Scientist: The target is a cupin domain-containing protein from Actinomycetota, possibly just one domain of it, and the binder is a nanobody.

Target: MSDDRKMGAIASRVLFENERIRVWEMKLAPGERSDLHRHDHDYVMIQLDGDKVAADFEPDSQDVFGGADLGRVEGEVAFGNVIFAEKGGIETAINIGQKTFHEFVVELLD

Starting nanobody: DVQLQASGGGSVQAGGSLRLSCVASQNISGIHNLGWYRQVPGSQRERVALIYLESPVYAGSVEGRFTISRDNAKNSIYLQMNNLKPEDSAVYYCRALDFRDYWGQGTQVTVSS

Co-folded model of the target and the binder:
């Protein structure tokens, strides 16, 4: 069966791009979800504001555990958190907090 | 730089339990990707369990049997391994992944039938 899920952008808007990196802004109001998206590159998240965020991983995400179902992952947000993530996840980001969630996302293209 | 030291391995019969510990030389409270990996000789390291942000994530082969945890006050990561099987025999490595990749030296787990 074919995969008909519509994939969107990994974050809200592109701020900068060259051959080596793409920098995005992610901004989610309380309760807001990103598009469902696939991470085709390793990336770094740099958190600026918010209180709590989640990612809902699709069952067919490529994960770091060779087929383990990742489900929902949650975390506290703090200014200056820097989180490295490996490519392969298929996920929706969700602001599960009460403050606007704001971060930069840097994709590593090379 | 963060230094990681893994311990708690040993020999146990199938169905037994072990608790692995990994002590960091520096504060790990700001590290959001912490985990345990294992390697059988001649194979690549495989991921076993991970705390990503605040959520534990497990390989399917160990889910329900293993529990990962952290204690930031002790700069430590733990892996509680229950109902061990011979296929769990491996060298277990802890990992802390931020913008630098840190690995422990490993601890041997041997499960006999």

Where is the site?

Colleague: On the target's strands around Val73 and Ile83, and neighbouring loops carrying Phe65 and Glu86. Numbering is sequential along each chain, not an antibody scheme. Every structure and binding outcome here is computed, with no assay behind it.

Scientist: Each design changes the parent, meaning the best nanobody so far. Gly30Lys in CDR1, with Leu97Gly and Asp98Gly in CDR3, would impair recognition. True?

Colleague: True, recognition is predicted to suffer. In the parent, Leu97 rests against target Phe84, Asp98 grazes it, and Gly30 has no stable contact. The design yields no reliable pose. Removing side chains near that ring may matter, but the three changes can't be separated.

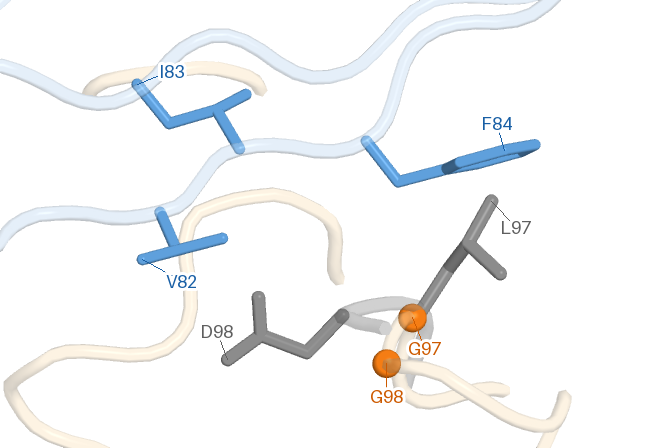
Asp98Gly and Leu97Gly overlaid on the parent's pose near target Val82, Ile83 and Phe84, with old side chains gray, new ones orange and target residues blue. Only one of the repeated predictions is pictured each time, with dashes for its possible hydrogen bonds; the description keeps to bonds found in a majority of the models.

Scientist: Any binding benefit from His32Asn in CDR1, plus Tyr52Phe and Glu54Ser in CDR2?

Colleague: None, they're a predicted liability. His32 hydrogen-bonds to target Asn81, Tyr52 lies against target Val73 and Ile83, and Glu54 pairs backbones with target Glu74. Three contact points change at once, and no dependable pose emerges to show which matters.

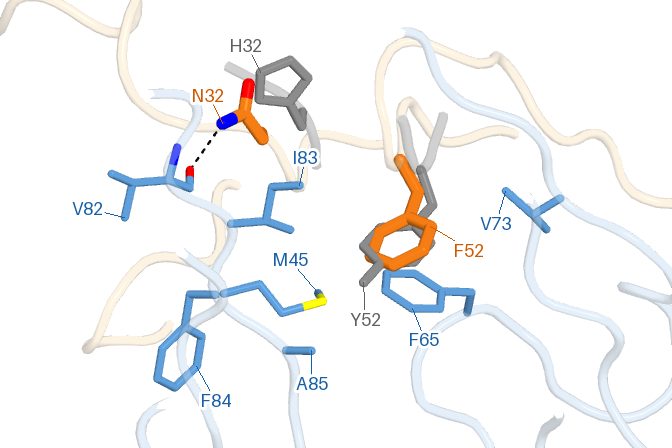
Tyr52Phe and His32Asn near target Phe65, Val73, Ile83 and Phe84.

Scientist: His32Tyr alone: good idea or bad idea for binding?

Colleague: Bad idea, modelled binding drops. Histidine both hydrogen-bonds to target Asn81 and nestles against it and Ile83. Tyrosine leaves the pose uncertain, perhaps because its longer ring can't reproduce that polar fit.

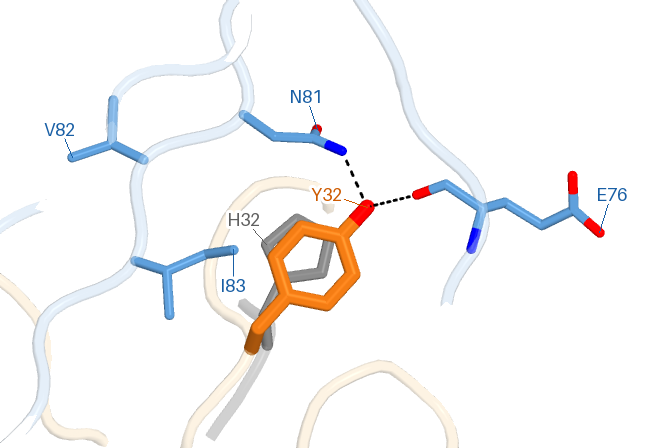
His32Tyr beside target Asn81, Val82 and Ile83.

Scientist: If Leu53Phe and Ser55Ala in CDR2, with Asp98Glu, were the only differences from the parent, would binding remain the same?

Colleague: No, it's expected to decrease. Leu53 covers target Val73 through Gly75 and Ile83, Ser55 hydrogen-bonds to target Glu74's backbone, and Asp98 is marginal. With no trustworthy new pose, crowding by phenylalanine and loss of the serine hydroxyl are only possibilities.

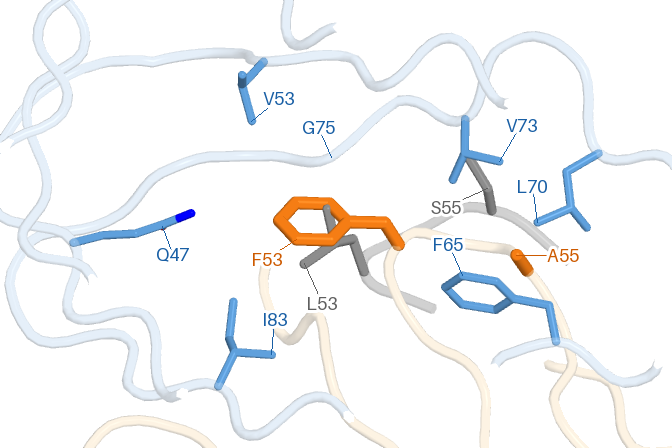
Leu53Phe and Ser55Ala near target Val73, Gly75 and Ile83.

Scientist: Are Gly30Lys, Glu54Asp and Asp98Gly together a gain in affinity?

Colleague: Yes, predicted affinity improves, so this becomes the parent. Asp54 keeps the hydrogen bonds to the backbones of target Glu74 and Glu76. It stops pressing against Glu76, though their negative charges remain close. Neither Lys30 nor Gly98 holds a contact. A less negative binder may suit this acidic target, but no single change earns the credit.

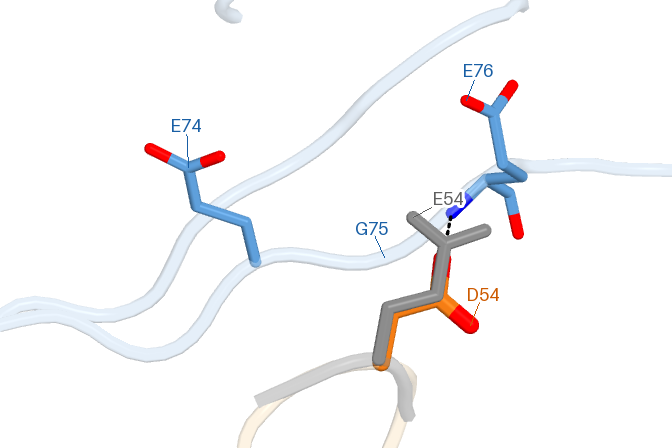
Glu54Asp beside target Glu74, Gly75 and Glu76.

Scientist: Tyr52Asn would impair recognition. True?

Colleague: True, the predictions have it impaired. Tyr52 sits against target Val73, and with asparagine the complex can't be placed reliably. A small polar amide is probably a poor replacement for a broad ring on a hydrophobic surface.

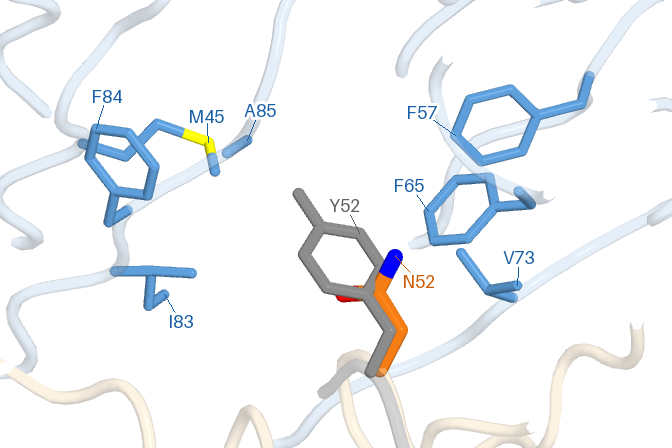
Tyr52Asn overlaid on the parent's pose near target Phe65, Val73 and Ile83.

Scientist: Any benefit from Asn33Asp, Leu50Ile and Arg95His, one in each CDR?

Colleague: None, they're a large predicted liability. Asn33 hydrogen-bonds to target Phe84's backbone, Leu50 meets target Phe65, and Arg95 forms a salt bridge with target Glu86. No convincing pose remains. A shorter, mostly neutral histidine would struggle to keep that bridge, though the other changes could contribute.

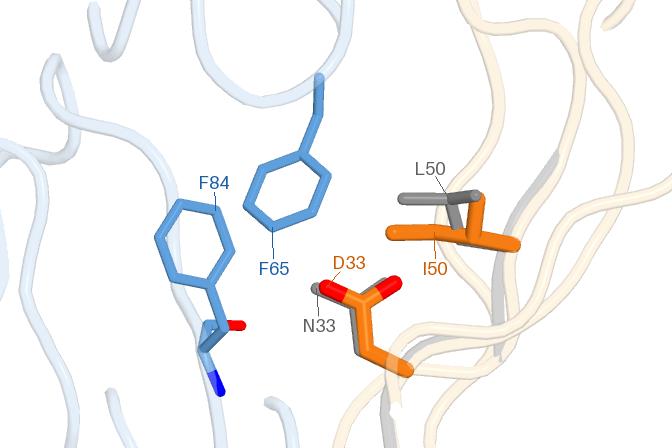
Leu50Ile and Asn33Asp overlaid on the parent's pose near target Phe65 and Phe84.

Scientist: Asn33Pro with Leu97Gly: good idea or bad?

Colleague: Good idea, computed affinity rises sharply, and both carry forward. Pro33 trades the hydrogen bond to target Phe84's backbone for packing against that residue, while Gly97 gives up leucine's contact with it. Lys30 now hydrogen-bonds to target Phe79's backbone and touches Gly80 and Asn81. Proline may brace CDR1 while glycine makes room. Leu97Gly was also in the first design, so its company seems to matter.

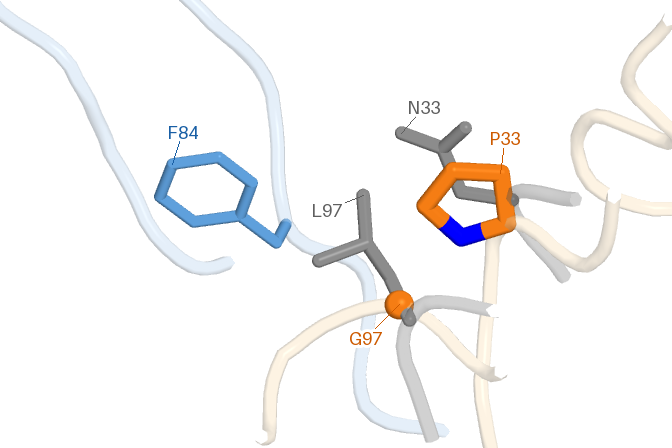
Asn33Pro and Leu97Gly beside target Phe84.

Scientist: With Tyr52Lys and Tyr58Arg in CDR2 as the only differences, would binding stay the same?

Colleague: No, it's predicted to fall steeply. Tyr52 lies against target Val73 and Ala85, while Tyr58 only brushes target Phe65. The new pose is unreliable. Even on an acidic target, positive charges probably make poor substitutes for rings beside nonpolar residues.

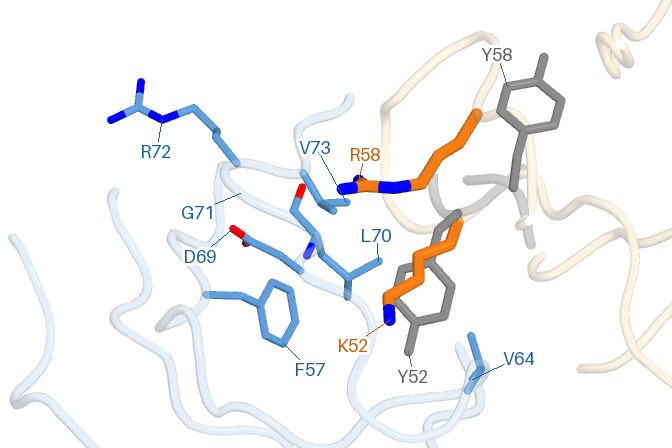
Tyr52Lys and Tyr58Arg overlaid on the parent's pose near target Val64, Asp69, Leu70 and Val73.

Scientist: Is His32Leu with Asp54Thr a gain in affinity?

Colleague: No, it greatly reduces predicted affinity. His32 now pairs backbones with target Val82 and Phe84, like an added strand, and Asp54 bonds to the backbones of target Glu74 and Glu76. Backbone bonds could survive new side chains, yet no credible pose appears. Those side chains may help position the loops.

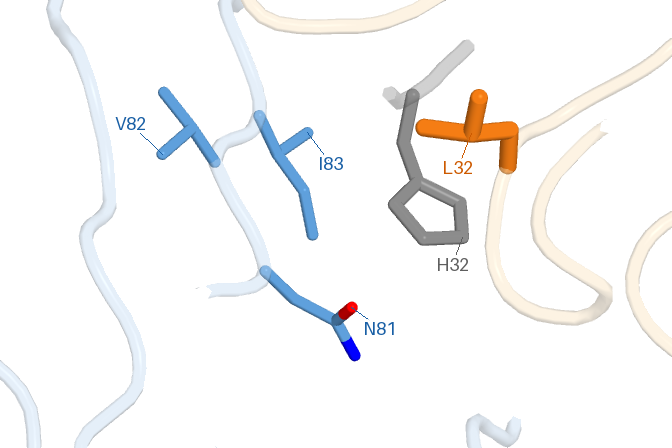
His32Leu beside target Asn81, Val82 and Ile83.

Scientist: Pro56Ala in CDR2 would impair recognition. True?

Colleague: Not true, modelled recognition improves, making this the parent. Neither residue has a steady target contact, but the pose shifts. Binder Ile31 reaches target Phe84, Pro33 meets target Phe65, and framework Tyr37 hydrogen-bonds to Phe65's backbone. Some contacts go, including framework Arg47's hydrogen bond to target Val64. The effect looks indirect, perhaps from freeing a backbone that proline constrained.

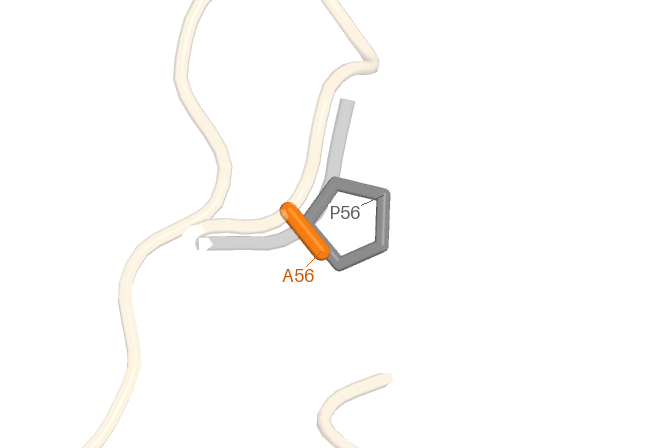
Pro56Ala, with the old binder overlaid on the new pose and no target residue close enough to draw.

Scientist: Any benefit from His32Met, Leu53Thr and Gly98Lys?

Colleague: None, the predicted cost is large. His32 has its strand pairing and its hydrogen bond to target Asn81, Leu53 fits against target Gly75, Asn81 and Ile83, and Gly98 skims target Phe84. The pose becomes uncertain. Methionine can't match histidine's polar bonding and threonine offers less nonpolar surface, but neither is isolated.

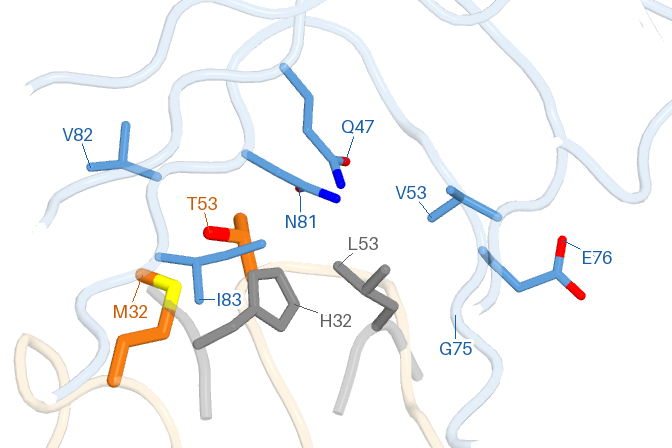
His32Met and Leu53Thr near target Gly75, Asn81 and Ile83.

Scientist: Lys30Gly with Phe99Leu in CDR3: good idea or bad?

Colleague: Bad idea, expected binding drops a long way. Phe99 fills a pocket lined by target Asp42, Tyr43, Val44, Phe84, Ala85, Glu86 and Leu108, whereas Leu99 makes no lasting contact. Gly30 loses lysine's hold on target Phe79 and Gly80, and its backbone partner switches from Val82 to Phe84. The pose shifts and His32 loses target Asn81, so both loops are disturbed.

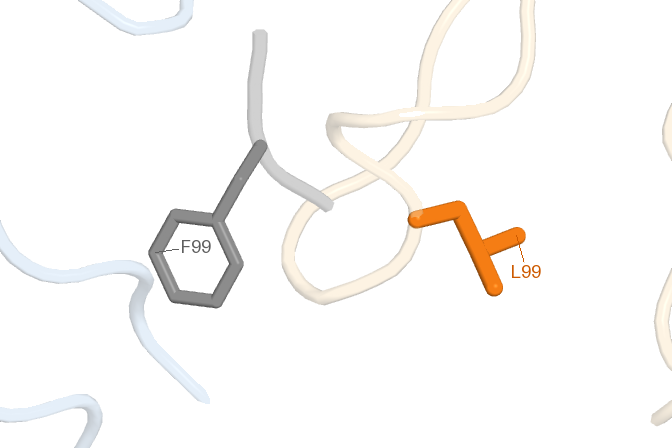
Phe99Leu, with the old binder overlaid on the new pose and no target residue near enough to show.

Scientist: If only Lys30Gly, Gly97Leu and Phe99Ile differed, would binding remain the same?

Colleague: No, a large decrease is predicted. Gly30 keeps the backbone bond to target Val82 but loses Phe79 and Gly80. Position 97 goes from grazing target Phe84 to leaning on Phe65, and Ile99 leaves the pocket. The new leucine contact apparently can't make up for those losses.

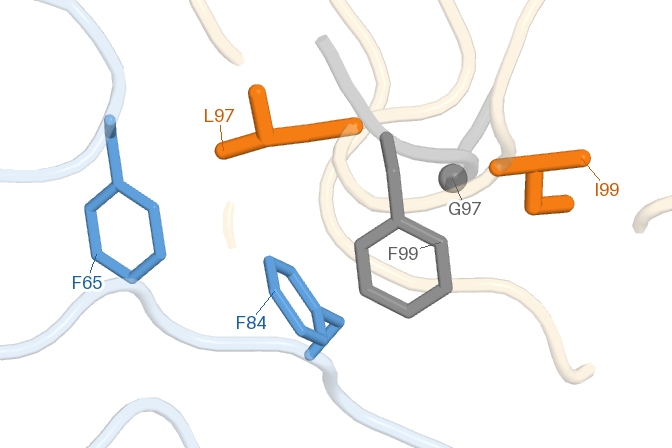
Phe99Ile and Gly97Leu near target Phe65 and Phe84, with the old binder overlaid on the new pose.

Scientist: Is Phe99Tyr alone a gain-of-affinity substitution?

Colleague: No, computed affinity falls heavily. Instead of filling the pocket, Tyr99 just brushes target Phe84 and Glu86. The pose moves, and binder Ile31, His32 and Tyr37 each lose a contact. The pocket probably has no room or partner for a hydroxyl. Together with leucine and isoleucine, this suggests it selects for phenylalanine's flat, nonpolar shape.

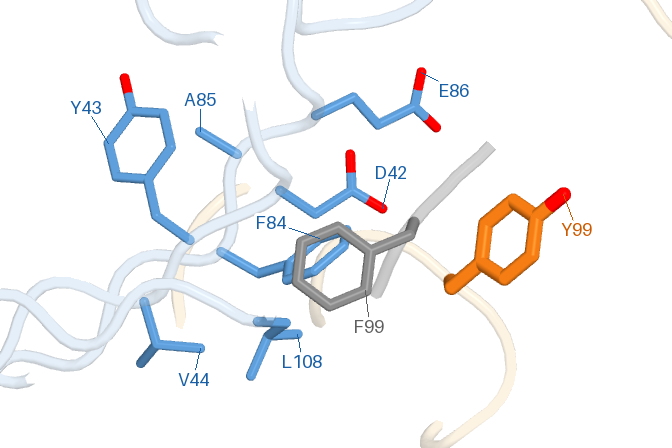
Phe99Tyr with target Asp42, Tyr43, Val44, Phe84, Glu86 and Leu108.

Scientist: Tyr52Phe with Leu53Tyr would impair recognition. True?

Colleague: True, and severely in the predictions. Phe52 keeps target Phe65 and Val73 but trades Glu74 for Ile83. Tyr53 keeps target Gly75 and Ile83, gains Val53 and Glu74, and loses Asn81. Binder His32 and Tyr37 lose hydrogen bonds, and Asp54 nears the like-charged target Glu76. The larger residue at 53 may displace its neighbours, though the missing hydroxyl at 52 could also matter.

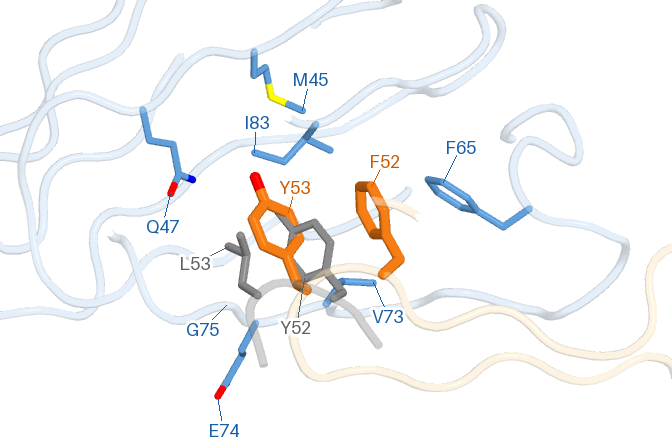
Leu53Tyr and Tyr52Phe near target Phe65, Val73, Glu74, Gly75 and Ile83.

Scientist: Any benefit from Gly98Ser, Phe99Tyr and Arg100Ser, all in CDR3?

Colleague: None, they're a major predicted liability. Ser98 has no stable contact, and Tyr99 retains only target Phe84. Arg100 forms salt bridges with target Asp42 and Glu86, despite nearby Lys87, and serine loses both. Since Phe99Tyr is so costly alone, the arginine's share is unclear.

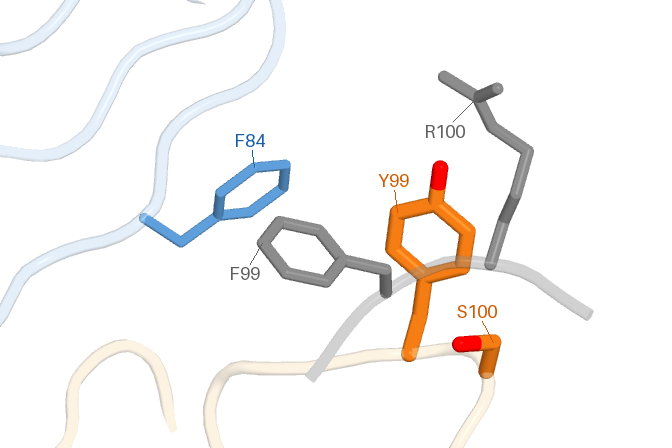
Phe99Tyr and Arg100Ser near target Phe84, with the old binder overlaid on the new pose.

Scientist: Which design is best overall?

Colleague: The one combining Gly30Lys, Asn33Pro, Glu54Asp, Pro56Ala, Leu97Gly and Asp98Gly. It's predicted to bind far better than the start, with a confidently modelled interface.

Its sequence: DVQLQASGGGSVQAGGSLRLSCVASQNISKIHPLGWYRQVPGSQRERVALIYLDSAVYAGSVEGRFTISRDNAKNSIYLQMNNLKPEDSAVYYCRAGGFRDYWGQGTQVTVSS

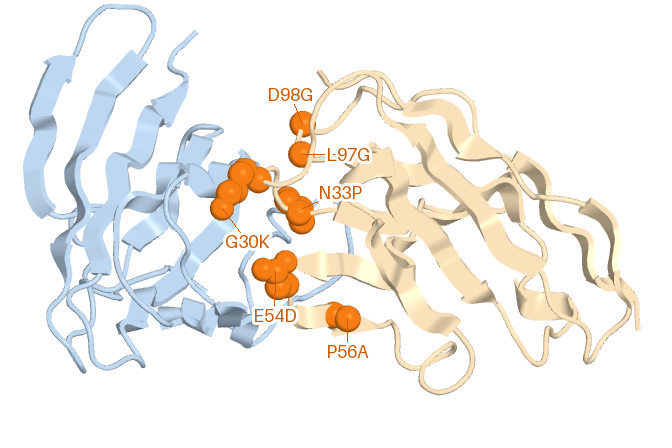
The whole final complex, target pale blue and binder pale orange, with side chains that differ from the start as orange spheres.

Scientist: So what does this target want from a binder?

Colleague: The predictions favor Phe99 in the pocket by target Val44, Phe84 and Leu108, with Arg95 and Arg100 meeting the acidic rim. In CDR1, they favor Lys30 and His32 pairing with the target strand around Val82, followed by Pro33. Leu50, Tyr52 and Leu53 cover the nonpolar patch of target Phe65, Val73 and Ile83, while framework Tyr37 and Arg47 hold the target loop around Asp63 and Phe65. Alanine at 56 and, in this combination, glycines at 97 and 98 seem to help indirectly.

The clearest things to avoid are tyrosine at 99 or 32 and asparagine at 52, each predicted to weaken binding alone. Evidence from combined changes also argues against aliphatic residues at 99, other replacements for His32, rings at 53 and losing either CDR3 arginine.